# Designing an antibody Fv against a LuxR C-terminal-related transcriptional regulator

The target, from Streptomycetaceae: MTHDHLDRLRIAADRTKGLSRRRAEVLDLIGKDFSNQEIAALLQIEERTVKAHTAALFEQLGVGSRIQLAQAALLCRLEDCT

The starting Fv, numbered sequentially along each chain: VH: EVQLVESGGGLVQPGGSLRLSCAASGFDIGRADIHWVRQAPGKGLEWLGEIFAKIGTTDYADSVKGRFTISADTSKNTAYLQMNSLRAEDTAVYYCARSFGSFSRKYFDYWGQGTLVTVSS VL: DIQMTQSPSSLSASVGDRVTITCRASQDIDDDLAWYQQKPGKAPKLLIYSASTLQSGVPSRFSGSGSGTDFTLTISSLQPEDFATYYCQQGYNRRPTFGQGTKVEIK

Co-folded model of the target and the binder:
């Protein structure tokens, strides 16, 4: 129901414009339902590096959960944030 | 091993319709972006559009918008290109391709072998 | 749409030659450029992405450079299997576009 949840996600999606290339890749893969371990393998980096990128994504996009990161990524596809 | 296989090409008259298939194996199309790219005989490559199969979002090149529709069936791991109101200039080899990168940074790491569509009376 | 212009349209070269192909974008695309090789009757093959990053399995004689609007693909010592058509492609936005191609032929 709440328009507040969508508003927060829309703000997060708009903030994706400021992401580094690597963080945008991590976010995209989170929206595709890949785990941190799968993301690490796909990008050929360590899982701890993926966790660090995920933490930075929470801060930069202003969301508090991996589900919200995935929702922001999917909203970007619907609204063409990039 | 990642593979993409196009099918459904053939000879069709102007104004006709044709549906192409892109069968994927070695990855889940619900976790990928699938694109269609065509190449007219002796010519270069032209991007036609994309689908993000997980949620069904699409985008199209202006040259085919309104005539072509991209869809996917994740249970069959297959994407489709429905082509309507075909014209002679649509004669081409049609490829499907997978992209990687971020939302906007699209590079095509795997391509199918292509399927020929000939539009001629 | 971002227009990609390749130069030259075709060239003739001998095995062992250094070959250079250029690609110009109609606007600044940072380093969001890919290069593809295509042989007759085959699908394109990704060689280079992000202007200069070599795709896995591509021989090191291939290299790419540039950023902004001007980009170059170089083959340091042309081999018989390198006679093909080469395409650049911008990935800067959601609507990728290709250069018109450069055909590399045997002299």
């Amino acid at each position: 129901m709440t328009h507040d949840h969508l508003d927060r996600l829309r703000i997060a999606a708009d903030r994706t414009k400021g992401l580094s290339r690597r963080r945008a890749e991590v976010l995209d893969l989170i929206g595709k339902d890949f785990s941190n371990q799968e993301i690490a393998a796909l990008l050929q980096i360590e899982e701890r590096t993926v966790k660090a990128h995920t933490a930075a994504l929470f801060e930069q996009l202003g969301v508090g959960s991996r589900i919200q990161l995935a929702q922001a990524a999917l909203l970007c596809r619907l609204e063409d944030c990039t | 091993e990642v593979q993409l296989v196009e099918s459904g090409g053939g000879l069709v008259q102007p104004g006709g319709s044709l549906r192409l298939s892109c069968a994927a194996s070695g990855f889940d199309i619900g976790r990928a972006d699938i694109h269609w790219v065509r190449q007219a005989p002796g010519k270069g490559l032209e991007w036609l559009g994309e689908i993000f199969a997980k949620i069904g979002t699409t985008d199209y090149a202006d040259s085919v918008k309104g005539r072509f529709t991209i869809s996917a069936d994740t249970s069959k791991n297959t994407a489709y290109l429905q082509m309507n109101s075909l014209r002679a200039e649509d004669t081409a080899v049609y490829y499907c391709a997978r992209s990687f990168g971020s939302f906007s940074r699209k590079y095509f790491d795997y391509w199918g072998q292509g399927t020929l569509v000939t539009v001629s009376s | 749409d971002i227009q990609m212009t390749q130069s030259p349209s075709s060239l003739s070269a001998s095995v062992g030659d250094r070959v250079t192909i250029t690609c110009r974008a109609s606007q600044d695309i940072d380093d969001d450029l890919a290069w593809y090789q295509q042989k007759p009757g085959k699908a394109p093959k990704l060689l280079i992405y992000s202007a200069s990053t070599l795709q896995s399995g591509v021989p090191s004689r291939f290299s790419g450079s540039g950023s902004g609007t001007d980009f170059t693909l170089t083959i340091s010592s042309l081999q018989p299997e390198d006679f093909a058509t080469y395409y650049c492609q911008q990935g800067y936005n959601r609507r990728p576009t290709f250069g018109q191609g450069t055909k590399v032929e045997i002299k």

All structures and binding outcomes here were predicted by computation, not measured.

## Trial 1

The first mutations were heavy-chain Phe52→Tyr/Ser104→Thr. Phe52, in CDR-H2, lay against target Lys32, Leu74 and Arg77, while Ser104, in CDR-H3, grazed target Thr82. With both in place, the binder was predicted to underperform the parent sequence. Tyr52 kept the same partners and Thr104 brushed target Glu25, but heavy-chain Lys54 lost its salt bridge to target Asp33, a possible cause.

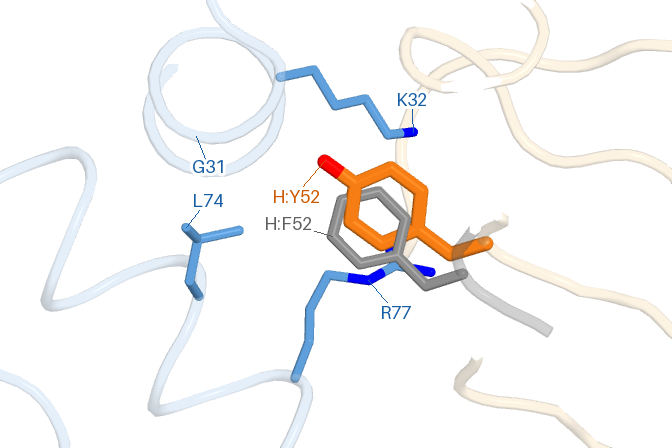
Heavy-chain Phe52→Tyr by target Lys32, Leu74 and Arg77, with the old side chain gray, the new one orange and the target blue. Here and below, any dashes link polar atoms that lie close in one sampled model; only those that persist from model to model count as bonds in the text.

## Trial 2

Heavy-chain Ala32→Pro came with light-chain Arg94→Leu. Ala32, in CDR-H1, skimmed target Lys32, and Arg94, in CDR-L3, formed a salt bridge with target Asp80. This binder was expected to engage the target less tightly than the parent sequence. Pro32 added no contact, and Leu94 merely rested against Asp80. The lost charge pair may have outweighed new hydrogen bonds from CDR-H3.

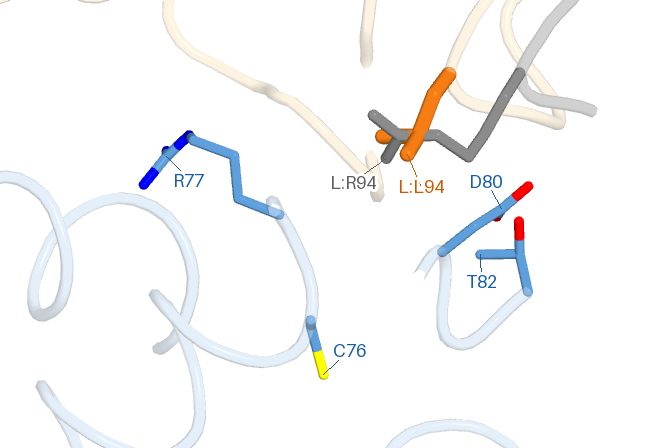
Light-chain Arg94→Leu near target Asp80 and Thr82.

## Trial 3

Next came heavy-chain Arg31→Leu/Lys106→Glu. Arg31, in CDR-H1, hydrogen-bonded to the target's Asp33 backbone, lay on Phe34 and paired with Glu38. Lys106, in CDR-H3, sat near the like charge of target Arg77. The prediction was that the pair greatly weakened binding. No reliable pose emerged, so I can only suspect that leucine's inability to replace arginine's polar contacts mattered.

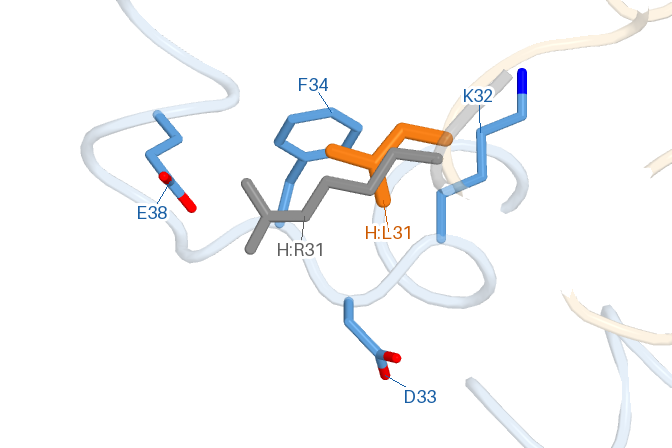
Heavy-chain Arg31→Leu, overlaid on the parent's pose, by target Asp33, Phe34 and Glu38.

## Trial 4

Heavy-chain Phe52→Ser replaced the ring lying on target Lys32, Leu74 and Arg77, and light-chain Ser50→Asn changed a CDR-L2 residue with no consistent contact. Together they lowered predicted affinity sharply. Asn50 found no partner, Ser52 hardly reached Lys32 and Arg77, and the Fv shifted, breaking heavy-chain Asp33's salt bridge to target Arg77. Serine was probably too small to support this patch.

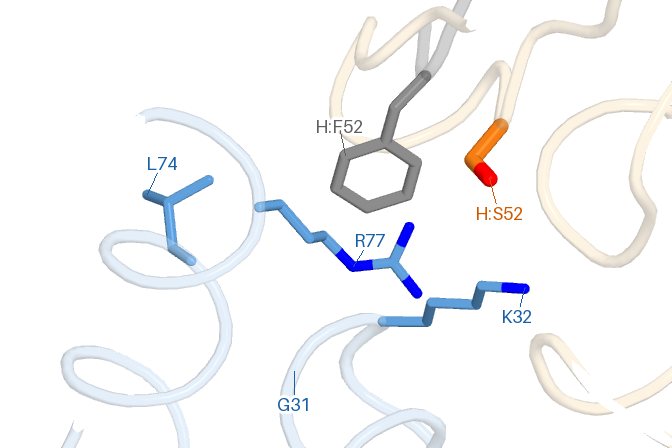
Heavy-chain Phe52→Ser among target Lys32, Leu74 and Arg77.

## Trial 5

Heavy-chain Gly101→Tyr was paired with light-chain Arg94→Tyr. Gly101, in CDR-H3, only grazed target Glu25 and Asp28, while Arg94 bridged to target Asp80. With these in place, the modelled binder fell short of the parent sequence. Tyr101 settled onto target Glu25, Leu29 and Leu43, but Tyr94 just brushed Asp80 and Thr82. Losing the salt bridge again may have masked any benefit from the added packing.

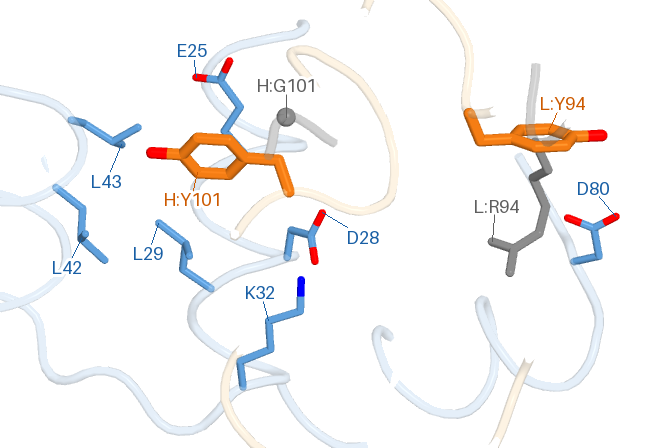
Heavy-chain Gly101→Tyr and light-chain Arg94→Tyr with target Glu25, Leu29, Leu43 and Asp80.

## Trial 6

Heavy-chain Phe52→Asp came with light-chain Asp31→Gln. Phe52 covered target Lys32, Leu74 and Arg77, and Asp31, in CDR-L1, paired with target Arg21. The binder bearing both was predicted to hold less tightly than the parent sequence. Asp52 made salt bridges to Lys32 and Arg77, while Gln31 lost Arg21. The new charge pairs apparently could not repay both that loss and the missing nonpolar packing.

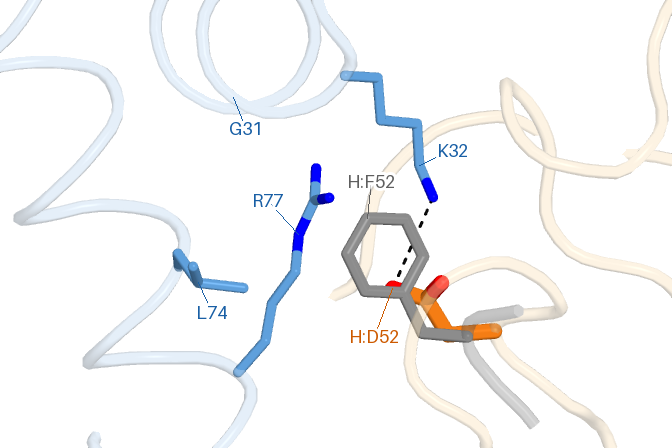
Heavy-chain Phe52→Asp beside target Lys32, Leu74 and Arg77.

## Trial 7

In heavy-chain Arg31→Ile/Ser104→His, the outgoing arginine held target Asp33, Phe34 and Glu38, and the serine skimmed target Thr82. Computed binding weakened greatly. His104 packed against Thr82, but Ile31 retained only Phe34, and the Fv moved, drawing heavy-chain Phe52 off target Leu74. Arginine's polar contacts may have helped fix the orientation.

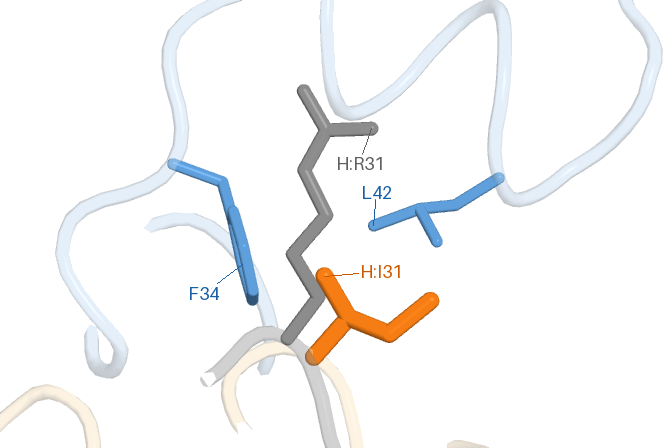
Heavy-chain Arg31→Ile near target Phe34 and Leu42, with the old binder overlaid on the new pose.

## Trial 8

Heavy-chain Arg31→Pro/Ile55→Leu altered the arginine on target Asp33, Phe34 and Glu38, and a CDR-H2 isoleucine nestled against target Leu74, Arg77 and Leu78. The effect was a steep fall in predicted affinity. The complex could not be modelled with confidence, so contacts offered no explanation, though proline was much the more drastic substitution.

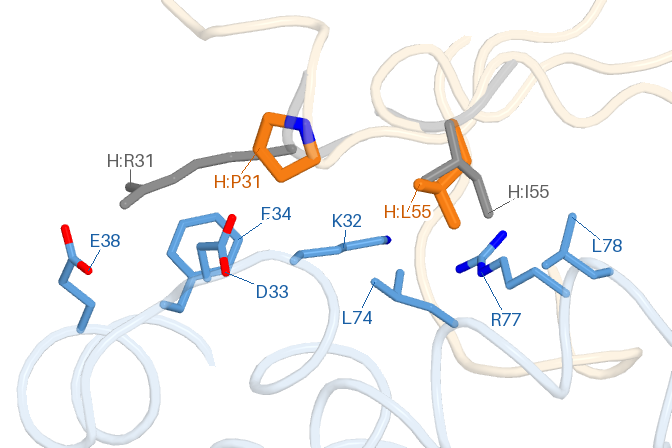
Heavy-chain Arg31→Pro/Ile55→Leu, overlaid on the parent's pose, with target Phe34, Glu38, Leu74 and Leu78.

## Trial 9

The mutations were heavy-chain Thr57→Glu/Phe103→Asn. Thr57, in CDR-H2, touched target Leu78, and Phe103, in CDR-H3, sat among target Leu27, Asp28, Ala73, Cys76 and Thr82. With both in place, the binder was predicted to trail the parent sequence. Glu57 and heavy-chain Glu50 gained salt bridges to target Arg77, but Asn103 made no lasting contact. Vacating that largely nonpolar site probably cost more.

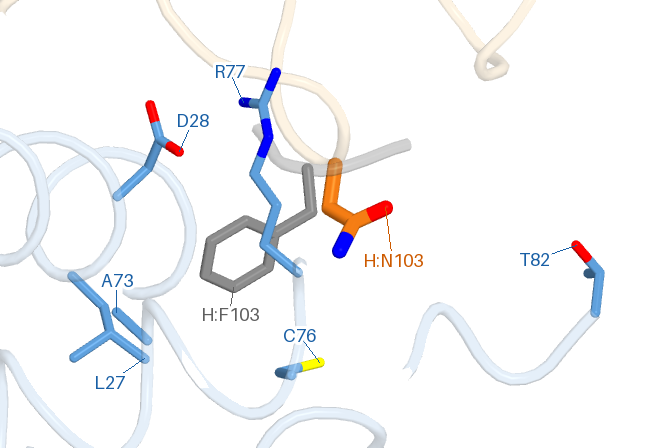
Heavy-chain Phe103→Asn by target Leu27, Asp28, Ala73 and Cys76.

## Trial 10

Heavy-chain Arg31→Ser/Phe103→Tyr changed the arginine on target Asp33, Phe34 and Glu38, and the ring beside target Leu27, Ala73 and Cys76. This binder was expected to engage far less tightly than the parent sequence. It had no dependable pose. Every Arg31 replacement so far had accompanied a large drop, so I would not necessarily blame the tyrosine.

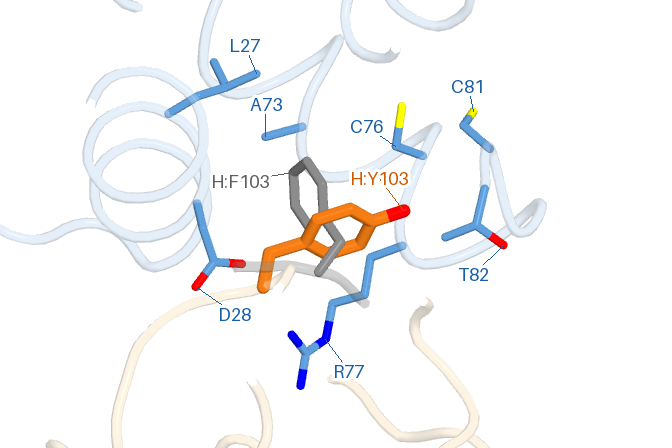
Heavy-chain Phe103→Tyr by target Leu27, Ala73, Cys76 and Cys81.

## Trial 11

Heavy-chain Phe52→Leu/Ser104→His replaced the ring on target Lys32, Leu74 and Arg77, and the serine grazing target Thr82. The prediction was stronger binding, and this became the parent sequence. Leu52 kept Lys32 and Arg77, and His104 lay against target Arg21. Heavy-chain Ser102 gained hydrogen bonds to target Lys32 and Arg77, as did the heavy-chain Phe100 backbone to Lys32. A better-seated CDR-H3 may have helped, though similar bonds had not rescued trial 2.

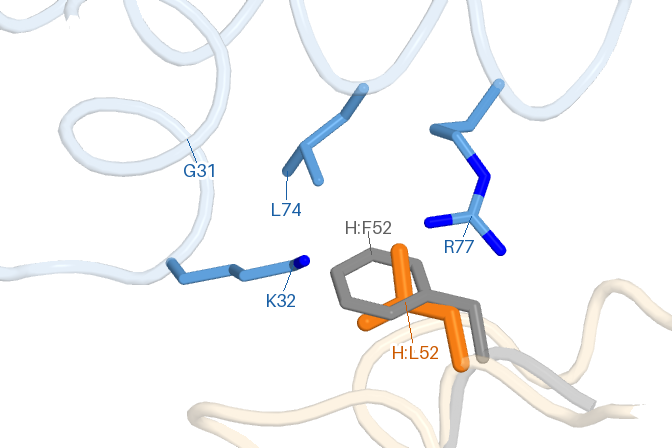
Heavy-chain Phe52→Leu among target Lys32, Leu74 and Arg77.

## Trial 12

Heavy-chain Arg31→Tyr/Leu52→Phe exchanged the arginine on target Asp33, Phe34 and Glu38, and the leucine on target Lys32 and Arg77. The pair lowered predicted affinity relative to the new parent sequence. Tyr31 kept only Phe34, and the Fv slid, putting Phe52 on Lys32 and Phe34 and taking heavy-chain Ile55 off target Leu74. As in trial 7, packing alone seemed a poor substitute for arginine.

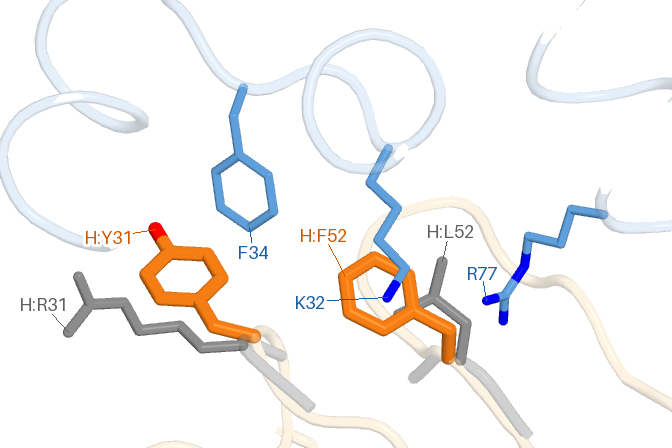
Heavy-chain Arg31→Tyr/Leu52→Phe near target Lys32, Phe34 and Arg77, with the old binder overlaid on the new pose.

## Trial 13

In heavy-chain Leu52→Phe/Gly101→Leu, the outgoing leucine rested on target Lys32 and Arg77, and the glycine skimmed target Asp28 and Lys32. With both in place, the modelled binder outperformed the parent sequence and replaced it. Phe52 regained target Leu74, and Leu101 covered target Glu25, Asp28 and Leu29. Either could have helped by burying more surface. The shared Leu52→Phe also made Tyr31 the likelier culprit in trial 12.

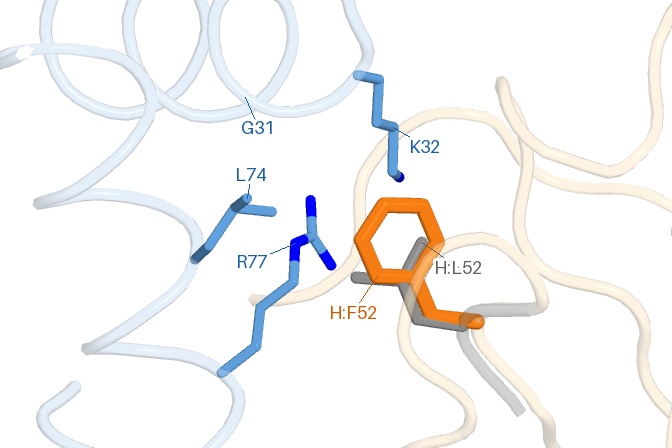
Heavy-chain Leu52→Phe against target Lys32, Leu74 and Arg77.

## Trial 14

Heavy-chain Arg31→Gly/Leu101→Gln removed the arginine on target Asp33, Phe34 and Glu38, and the leucine on target Glu25, Asp28 and Leu29. The binder bearing them was predicted to hold far less tightly than the parent sequence. Gly31 only grazed target Lys32 and Phe34, and Gln101 retained just Glu25. Losing a salt bridge and nonpolar packing together probably explained the drop.

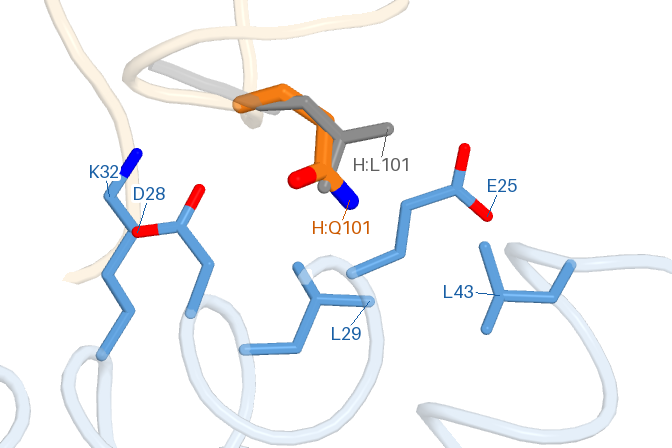
Heavy-chain Leu101→Gln by target Glu25, Asp28 and Leu29.

## Trial 15

Heavy-chain Ala32→Trp/Thr57→Tyr replaced an alanine that now lacked any consistent contact and a threonine touching target Leu78. Computed binding strengthened, and this became the parent sequence. Trp32 lay against target Phe34 and Leu42, and Tyr57 against target Arg77. Heavy-chain Arg31 lost its backbone hydrogen bond but kept target Glu38. Both rings plausibly helped, one covering a hydrophobic patch and the other an arginine, but neither was tested alone.

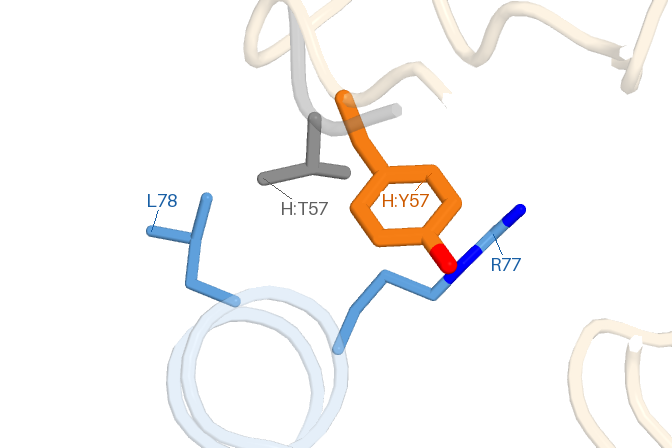
Heavy-chain Thr57→Tyr beside target Arg77 and Leu78.

## Trial 16

Heavy-chain Ser102→Lys/Arg105→His changed two CDR-H3 residues. Ser102 hydrogen-bonded to target Asp28, Lys32 and Arg77, while Arg105 paired with target Glu25, close to Arg22. The result was much lower predicted affinity than the parent sequence's. Lys102 kept its backbone bond to Asp28 but lost the side-chain network. His105 touched target Arg21 and held Glu25 by a hydrogen bond instead of a salt bridge. Both losses may have contributed.

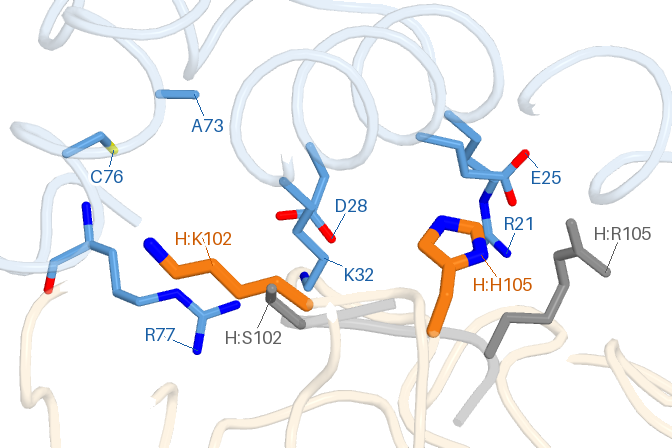
Heavy-chain Ser102→Lys/Arg105→His with target Arg21, Glu25, Asp28, Lys32 and Arg77.

## Trial 17

In heavy-chain Lys54→Asn/Ser102→Lys, the outgoing CDR-H2 lysine bound the target's Gly31 backbone and Asp33, and the serine linked target Asp28, Lys32 and Arg77. With both in place, the binder was predicted to fall far below the parent sequence. Asn54 lost its partners. Lys102 reached Arg77's backbone but brought like charges together, and heavy-chain Phe103 again came off that arginine. Lysine was probably too long and too positive for this site.

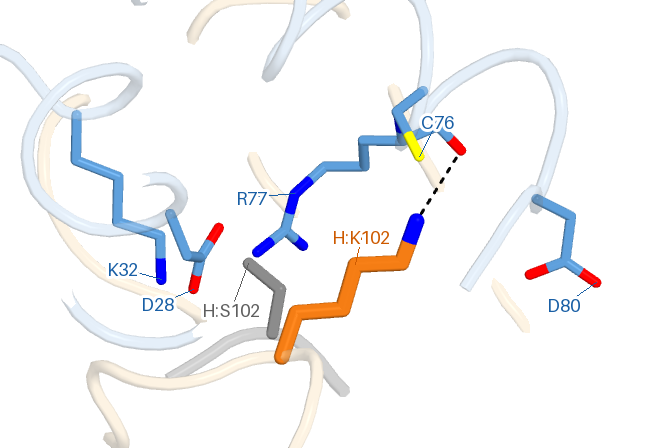
Heavy-chain Ser102→Lys among target Asp28, Lys32 and Arg77.

## What the target wants

The best design came from trial 15 and carried heavy-chain Ala32→Trp/Thr57→Tyr/Gly101→Leu/Ser104→His. It was predicted to bind far better than the starting Fv, with a confidently modelled interface.

Its sequence: VH: EVQLVESGGGLVQPGGSLRLSCAASGFDIGRWDIHWVRQAPGKGLEWLGEIFAKIGYTDYADSVKGRFTISADTSKNTAYLQMNSLRAEDTAVYYCARSFLSFHRKYFDYWGQGTLVTVSS VL: DIQMTQSPSSLSASVGDRVTITCRASQDIDDDLAWYQQKPGKAPKLLIYSASTLQSGVPSRFSGSGSGTDFTLTISSLQPEDFATYYCQQGYNRRPTFGQGTKVEIK

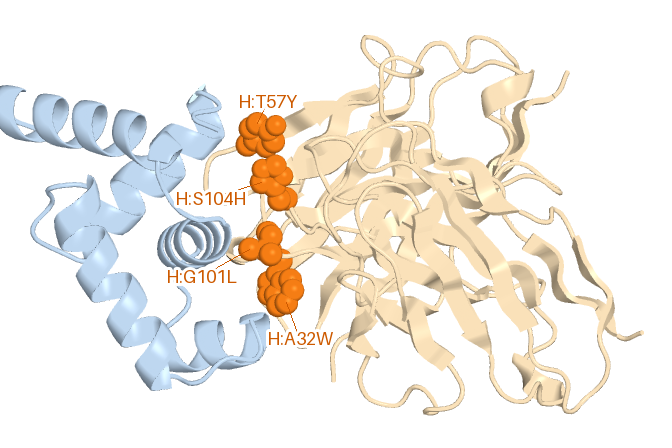
The final complex, target pale blue and binder pale orange, with side chains that differ from the start as orange spheres.

Because mutations came in pairs, preferences at single positions remain inferences. Around target Lys32 and Arg77, the predictions favored a mix of packing and polar contacts from the heavy chain: nonpolar Phe or Leu at 52, Ile55 and Tyr57 alongside, acidic Asp33 and Glu50, and a small hydrogen-bonding Ser102. Large hydrophobic heavy-chain residues suited the flanking patches, with Trp32 on target Phe34 and Leu42, Phe100 and Leu101 on target Leu29, and Phe103 by target Cys76.

The predictions also favored keeping the surrounding salt bridges, most consistently heavy-chain Arg31 to target Glu38, since every variant lacking that arginine fared worse. Heavy-chain Lys54 and Arg105 answered target Asp33 and Glu25, light-chain Arg94 answered target Asp80, and light-chain Asp30 and Asp32 met target Arg21. The changes to avoid, on these predictions, were giving up such charge pairs for packing, putting small polar residues at heavy-chain 52 or 103, and placing lysine at heavy-chain 102.